Student: Which surface of the target does this nanobody cover? The target is a BolA family transcriptional regulator: MEYATRMRRKLTDALAPERLDIQDDSGRHAGHGGAHPEGETHFHVTIVSAAFAGKSRVERQRLVYDLLAQEMAERVHALGLTTLAPEEAR

The starting nanobody is: DVQLVESGGGLVQAGGSLRLSCAASGFTLSDYNMYWGRQAPGKGREWVSGISALLGIIAYASSVKGRFTISRDNAKNTLYLQMNNLKPEDTALYYCARLQETEYGYGTIYWGQGTQVTVSS

Computed backbone of the complex, before any changes:
């Protein structure tokens, strides 16, 4: 929950998303070498934001990874992303 | 071929300094989030510092803030970690790492083989 809370705050501040869903997938990876006793190692994040308009998927992903660089280095071993502009999420 | 080659480790007395280097090949270093991590004997891997690709955001673990400085030289495609005022608890295998992107927007951290830093009291 600590890392999910940090990521929610950072993404909200930077991207002002219309929709932000942060799913902790760590339970699906329990028993792998990258697992942590307290979870929060594997996430999928869905973001709908006007900040993504005009950007390719790669550009959007790199922006999000840039914003969350600290969390990925500290605990989040794997981060899956769905990044949409508002017109793509209707 | 993507390669990260760490160097600059060694034995140093407490209070001393070392500069670690990570020479990158097979990719342009400034296009990727880059990190330093460390693993002390009998402990898990700990993140030390990172520098982000697009915004140039630099961050440090609280245990090293004010003593360690991450930097990069894009012309040399090399990442650095300047370590000052070293303490015995900084003794660890130090790793360079790069963000690894996969299909469908899945990103992970790929860690190198490491260079040993030993700080004697």
């Amino acid at each position: 929950m600590e890392y999910a809370t940090r990521m929610r705050r950072k993404l909200t501040d930077a991207l002002a998303p219309e929709r932000l869903d942060i799913q902790d997938d760590s339970g699906r990876h329990a028993g792998h070498g990258g697992a942590h006793p307290e979870g929060e190692t594997h996430f999928h994040v869905t973001i709908v934001s006007a900040a993504f308009a005009g950007k390719s998927r790669v550009e959007r992903q790199r922006l999000v990874y840039d914003l969350l660089a600290q969390e990925m280095a500290e605990r989040v071993h794997a981060l899956g992303l769905t990044t949409l502009a508002p017109e793509e999420a209707r | 071929d993507v390669q990260l080659v760490e160097s600059g480790g060694g034995l140093v007395q407490a209070g001393g300094s070392l500069r670690l280097s990570c020479a990158a090949s097979g990719f342009t270093l400034s296009d990727y989030n880059m990190y330093w991590g460390r693993q002390a004997p009998g402990k898990g891997r700990e993140w030390v510092s990172g520098i982000s690709a697009l915004l140039g955001i630099i961050a440090y673990a609280s245990s090293v803030k004010g003593r360690f400085t991450i930097s990069r030289d894009n012309a040399k495609n090399t990442l650095y970690l300047q370590m000052n005022n070293l303490k015995p608890e900084d003794t660890a295998l130090y790793y360079c790492a790069r963000l690894q992107e996969t299909e469908y927007g899945y990103g992970t951290i790929y860690w190198g083989q490491g260079t040993q830093v030993t700080v004697s009291s």

Tutor: The site spans a helical stretch and the beta strands beside it. All structures and binding effects here are computed, with none measured at the bench. Numbering runs sequentially along each chain, not by an antibody scheme.

Student: The starting design is our baseline. D31N+L55D+G105M changes all three binding loops, CDR1 to CDR3, whose contacts are unknown because the start has no reliable pose. Is predicted binding stronger or weaker?

Tutor: Weaker, so the baseline stays. This design has no reliable pose either, leaving no contacts to explain the result.

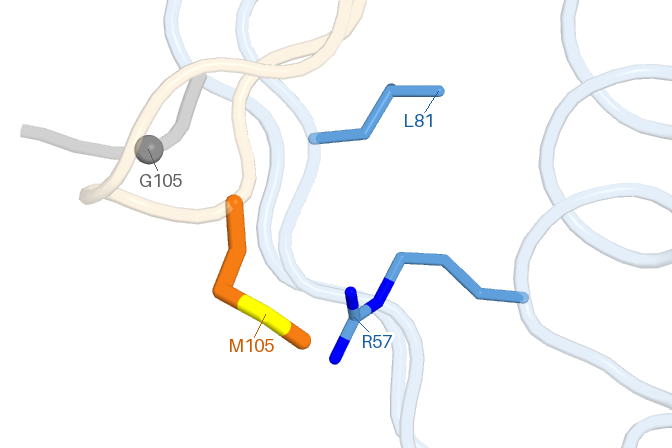
G105M near target R57 and L81, with the old binder overlaid on the new pose (old side chain gray, new orange, target residues blue). Each close-up shows one of several predicted models, with close polar atoms joined by dashes; the text follows the consensus of the predictions, so the two can differ.

Student: True or false: E101D+G105H, at CDR3 positions with no established contacts, would outperform the baseline.

Tutor: False, it is predicted to underperform. Its placement remains uncertain, and so does the cause.

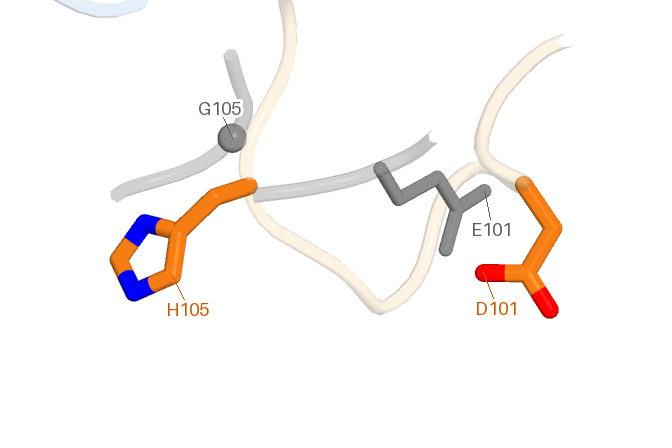
E101D+G105H, with the old binder overlaid on the new pose and no target residue near enough to draw.

Student: I57R+Y106W alters CDR2 and CDR3, again without known contacts. True or false: the nanobody no longer binds as well as the baseline.

Tutor: False; it is predicted to bind better and becomes the baseline. A pose emerges, with binder W106 against target F43, A78, L79 and G80, and binder R57 grazing target L63. Tryptophan's broad ring plausibly suits these strands, though either substitution could be responsible.

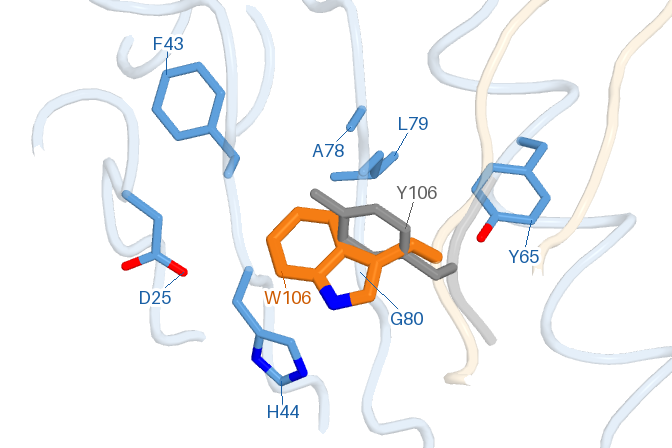
Y106W with target F43, A78, L79 and G80.

Student: In CDR1, N33 brushes target R62, Y65 and D66, while E103 in CDR3 has no steady partner. Does N33S+E103D lose affinity?

Tutor: No, it gains predicted affinity, and both substitutions carry forward. Binder S33 and the unchanged Y35 now hydrogen-bond to target D66, while binder D103 stays unengaged. The smaller serine may let both hydroxyls reach that acid, but its effect isn't isolated.

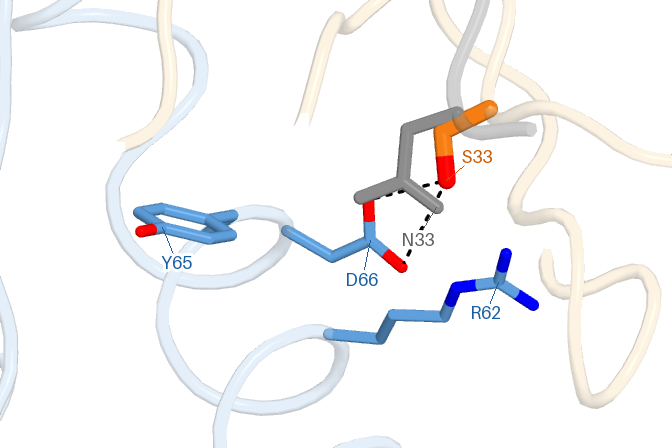
N33S with target R62, Y65 and D66.

Student: Binder E101 forms a salt bridge with target R62 and rests on Y65; binder W106 covers target A78, L79 and G80. Does E101D+W106L tend to improve or spoil binding?

Tutor: It is predicted to spoil it badly, and no dependable pose remains. Aspartate may be too short for the salt bridge, and leucine offers the strand no flat ring.

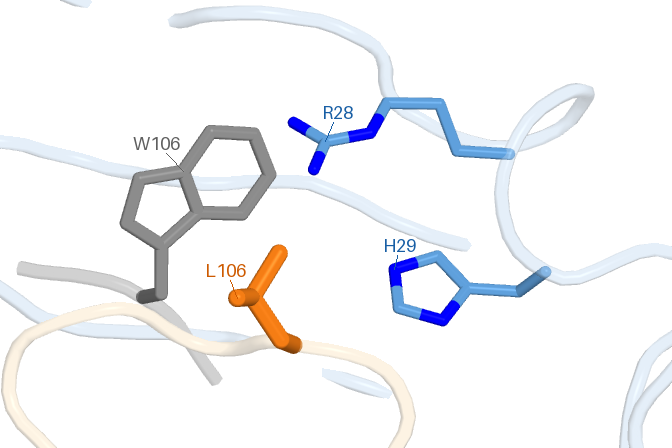
W106L near target R28 and H29, with the old binder overlaid on the new pose.

Student: L54 in CDR2 lies against target E59 and R62, and binder W106 is still on the strand. Tell me plainly whether L54F+W106Y helps or harms.

Tutor: It harms predicted binding. Both new residues keep those partners, binder Y106 adds a hydrogen bond to target D25, and binder L55 meets target L63. The contacts don't explain the loss, though tyrosine may bury less surface than tryptophan.

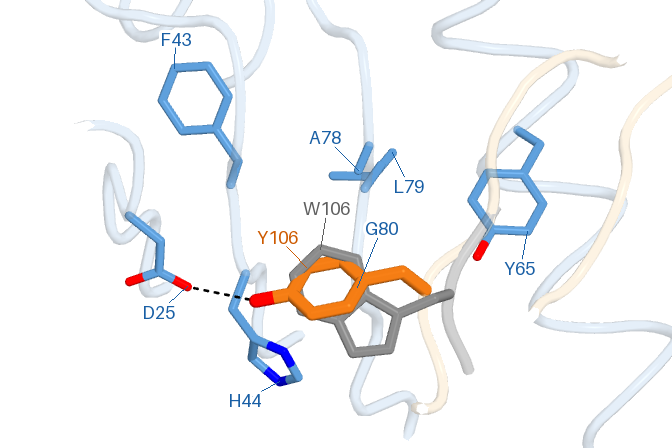
W106Y with target D25, A78, L79 and G80.

Student: S52 in CDR2 grazes target D66. The backbone of G107 in CDR3 hydrogen-bonds to target Y65 and to the backbone of target L79. Is binding stronger or weaker with S52D+G107Y?

Tutor: Far weaker in the prediction, with no trustworthy pose. A ring replacing glycine could push the paired backbones apart, and the new aspartate could repel target D66.

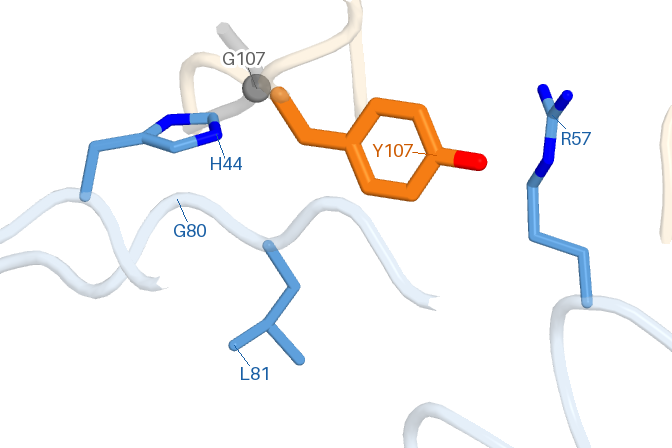
G107Y near target H44, R57, G80 and L81, with the old binder overlaid on the new pose.

Student: L55 in CDR2 has no stable contact, and I109 in CDR3 touches target M72. True or false: L55N+I109F would beat the baseline.

Tutor: True, it is predicted to, and it takes over as baseline. Binder F109 spans target A69, M72 and A73, while binder N55 remains free. Fuller coverage of this nonpolar helical patch is the likely reason, although the substitutions come together.

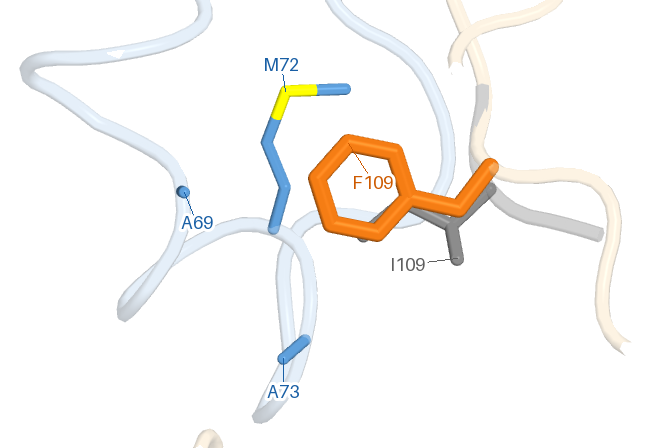
I109F with target A69, M72 and A73.

Student: A53 in CDR2 brushes target R62. In CDR3, W106 covers target F43 and A78 through G80, and T108 meets target A78. Does A53Y+W106I+T108V lose affinity?

Tutor: Yes, predicted affinity is lost. Binder Y53 leans on target R62 and binder V108 keeps target A78, but binder I106 reaches only target G80. The lost strand coverage probably outweighs any gain.

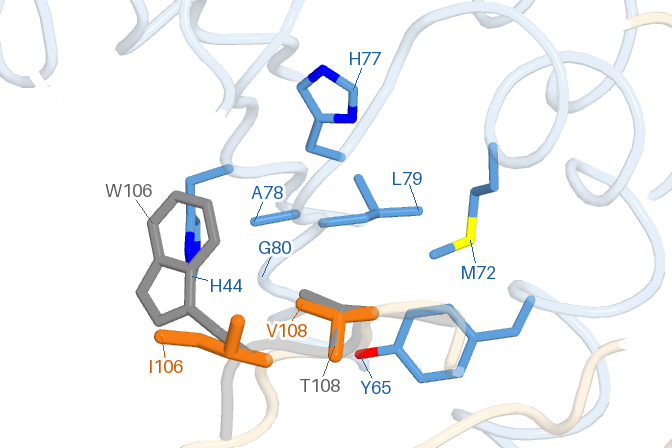
W106I+T108V with target A78, L79 and G80.

Student: In this baseline, binder S52 hydrogen-bonds to target D66, binder E101 skims target Q61, and binder G107 keeps its backbone bonds. Would S52K+E101M+G107V improve or spoil binding?

Tutor: It is expected to spoil it severely, and the pose becomes uncertain. Even a positive charge placed near target D66 doesn't save it. Branched valine may obstruct the backbone pairing, though the other substitutions could contribute.

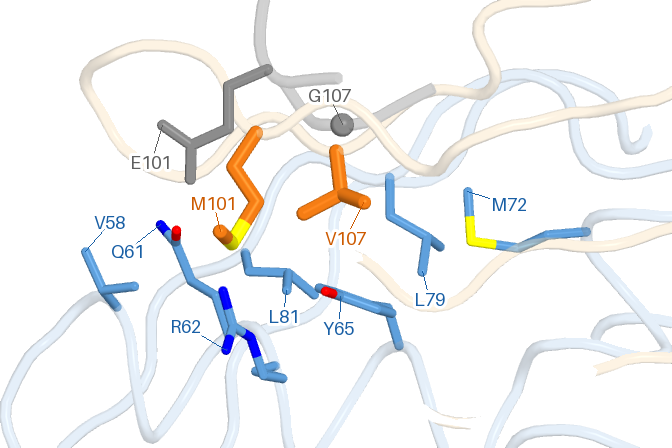
E101M+G107V with target Q61, R62, Y65 and L79.

Student: Binder G105 hydrogen-bonds through its backbone to target Y65, next to binder W106 on the strands. Does G105H+W106Y help or harm?

Tutor: It harms computed binding. Binder H105 only skims target Y65 and L79 through L81, without the hydrogen bond, and binder Y106 misses target F43. Either loss could loosen the loop's fit.

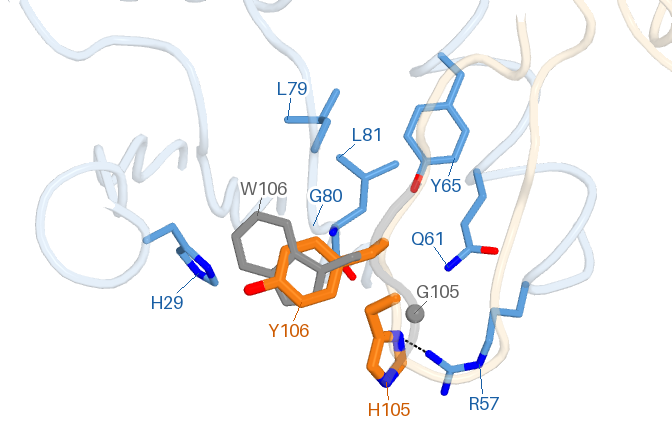
G105H+W106Y with target Y65, L79, G80 and L81.

Student: S52M+G107L replaces the serine bonded to target D66 and the glycine bonded to target Y65 and L79. Stronger or weaker?

Tutor: Predicted binding is much weaker, with no settled pose. Tyrosine, valine and leucine at binder 107 all accompany this collapse, suggesting there is little room for a side chain. However, binder 52 changes each time too.

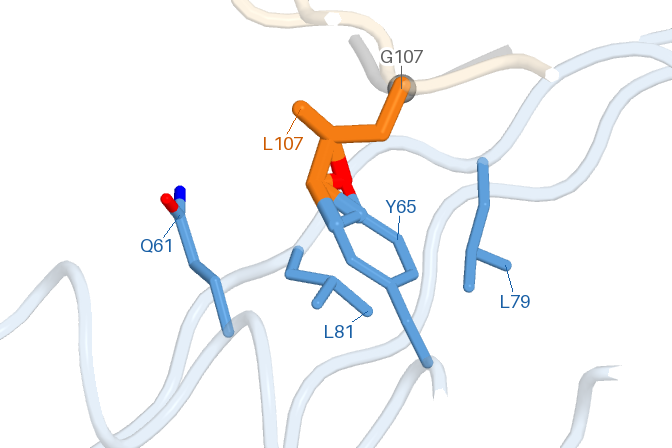
G107L with target Q61, Y65, L79 and L81.

Student: Binder Y35 and S52 both hydrogen-bond to target D66, and the tyrosine also touches target A69. True or false: Y35F+S52L would outperform the baseline.

Tutor: False, it is predicted to fall short. Binder F35 keeps target A69 and binder L52 rests against target D66, but both hydrogen bonds vanish. Nonpolar neighbours probably suit that acid poorly. The pose survives a bulky residue at binder 52, which points further toward binder 107 in the earlier collapses.

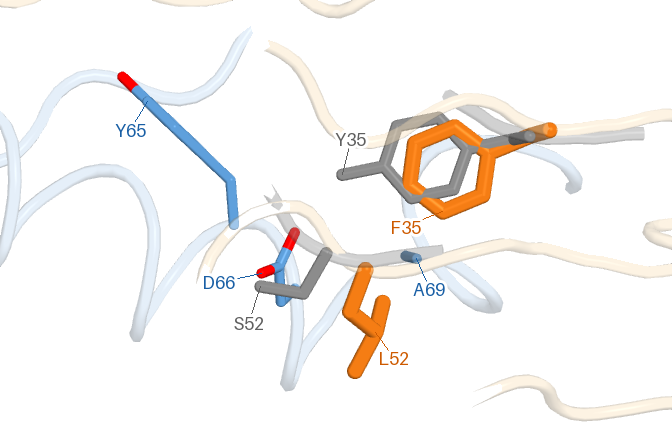
Y35F+S52L with target Y65, D66 and A69.

Student: Binder S33 and S52 hydrogen-bond to target D66, while binder E101 only grazes target Q61. True or false: with S33D+S52T+E101I, binding falls below the baseline.

Tutor: False; modelled binding improves, making this the baseline. Binder I101 settles on target Y65, binder T52 presses against target D66, and binder D33 brushes target R62. Both serine hydrogen bonds disappear, as does a contact between binder L54 and target L63. Isoleucine against the aromatic ring may more than compensate, but no single substitution can take the credit.

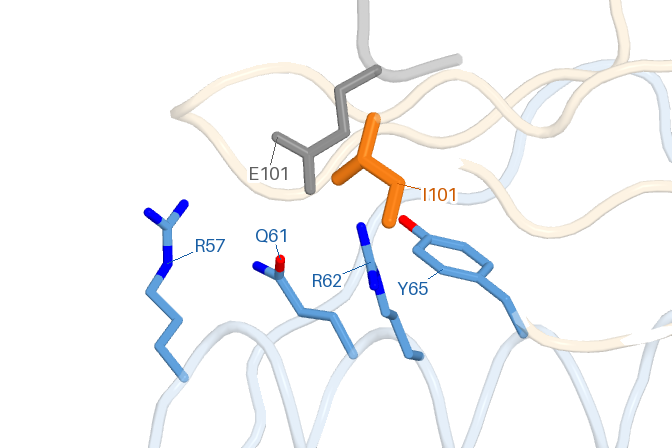
E101I with target R57, Q61, R62 and Y65.

Student: Binder R57 now forms a salt bridge with target D66, and binder G105 lightly touches target Y65 and L79 through L81. Does R57I+G105Y lose affinity?

Tutor: Yes, predicted affinity drops sharply, and no reliable placement remains. Isoleucine cannot form the salt bridge, and tyrosine may crowd the loop against the target.

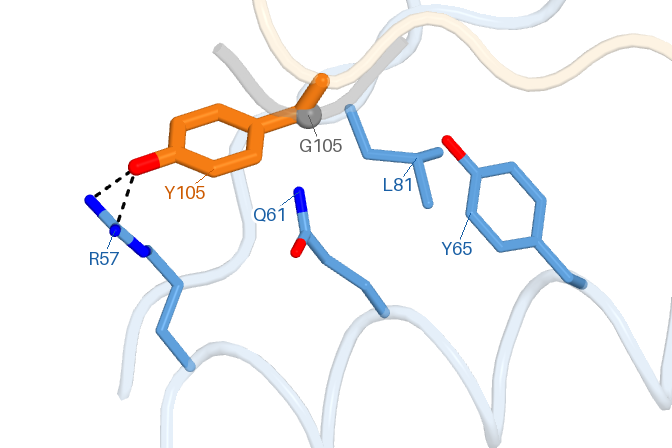
G105Y with the target's R57, Q61, Y65 and L81.

Student: Binder L54 rests on target E59, and binder G105 has those same light contacts. Does L54K+G105S tend to improve or spoil binding?

Tutor: It spoils predicted binding greatly, leaving the pose unresolved. Lysine might seem suited to target E59 and serine is small, so the cause is unclear. The loop may need a backbone shape that glycine adopts most easily, or the leucine's packing may matter.

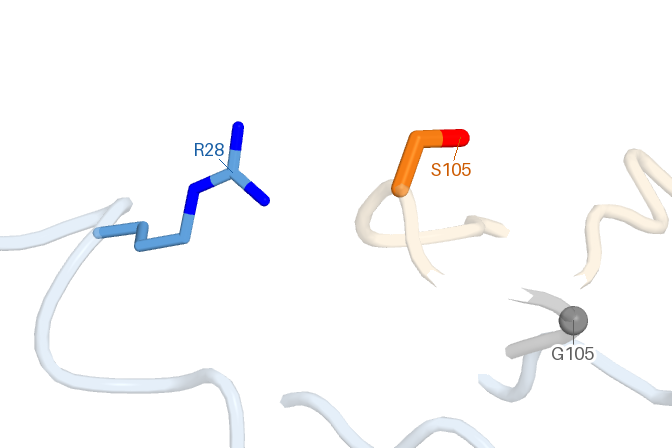
G105S near target R28, with the old binder overlaid on the new pose.

Student: Which design is best overall?

Tutor: The one produced by S33D+S52T+E101I. Relative to the start it carries N33D+S52T+L55N+I57R+E101I+E103D+Y106W+I109F, with far better predicted binding and a confidently modelled interface.

Its sequence is: DVQLVESGGGLVQAGGSLRLSCAASGFTLSDYDMYWGRQAPGKGREWVSGITALNGRIAYASSVKGRFTISRDNAKNTLYLQMNNLKPEDTALYYCARLQITDYGWGTFYWGQGTQVTVSS

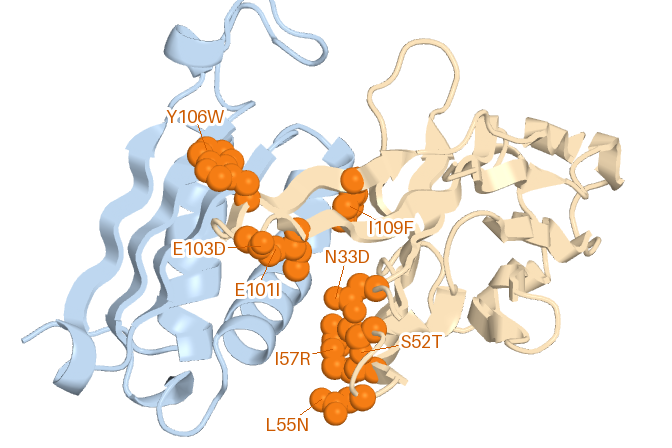
The whole final complex, with the target pale blue, the binder pale orange and side chains that differ from the start as orange spheres.

Student: What does this target want from a binder?

Tutor: Along the strands, the predictions favor a close-fitting CDR3. Tryptophan at binder 106 covers target F43 and A78 through G80, glycine at binder 107 makes backbone bonds to target Y65 and L79, and binder T108 meets target A78.

On the helical surface, they favor nonpolar packing: binder L99 and I101 on target Y65, and an aromatic ring at binder 109 across target A69, M72 and A73. Binder Y35 and framework W47 and W111 share that patch, while binder L54 meets target E59. Target D66 appears to prefer polar or positive neighbours, such as binder T52 and R57, and target R62 bonds to the backbone of binder D31.

The predictions argue against replacing binder G105 or G107, shrinking binder W106, or swapping the polar partners of target D66 for nonpolar ones, though each warning rests on substitutions made in combination.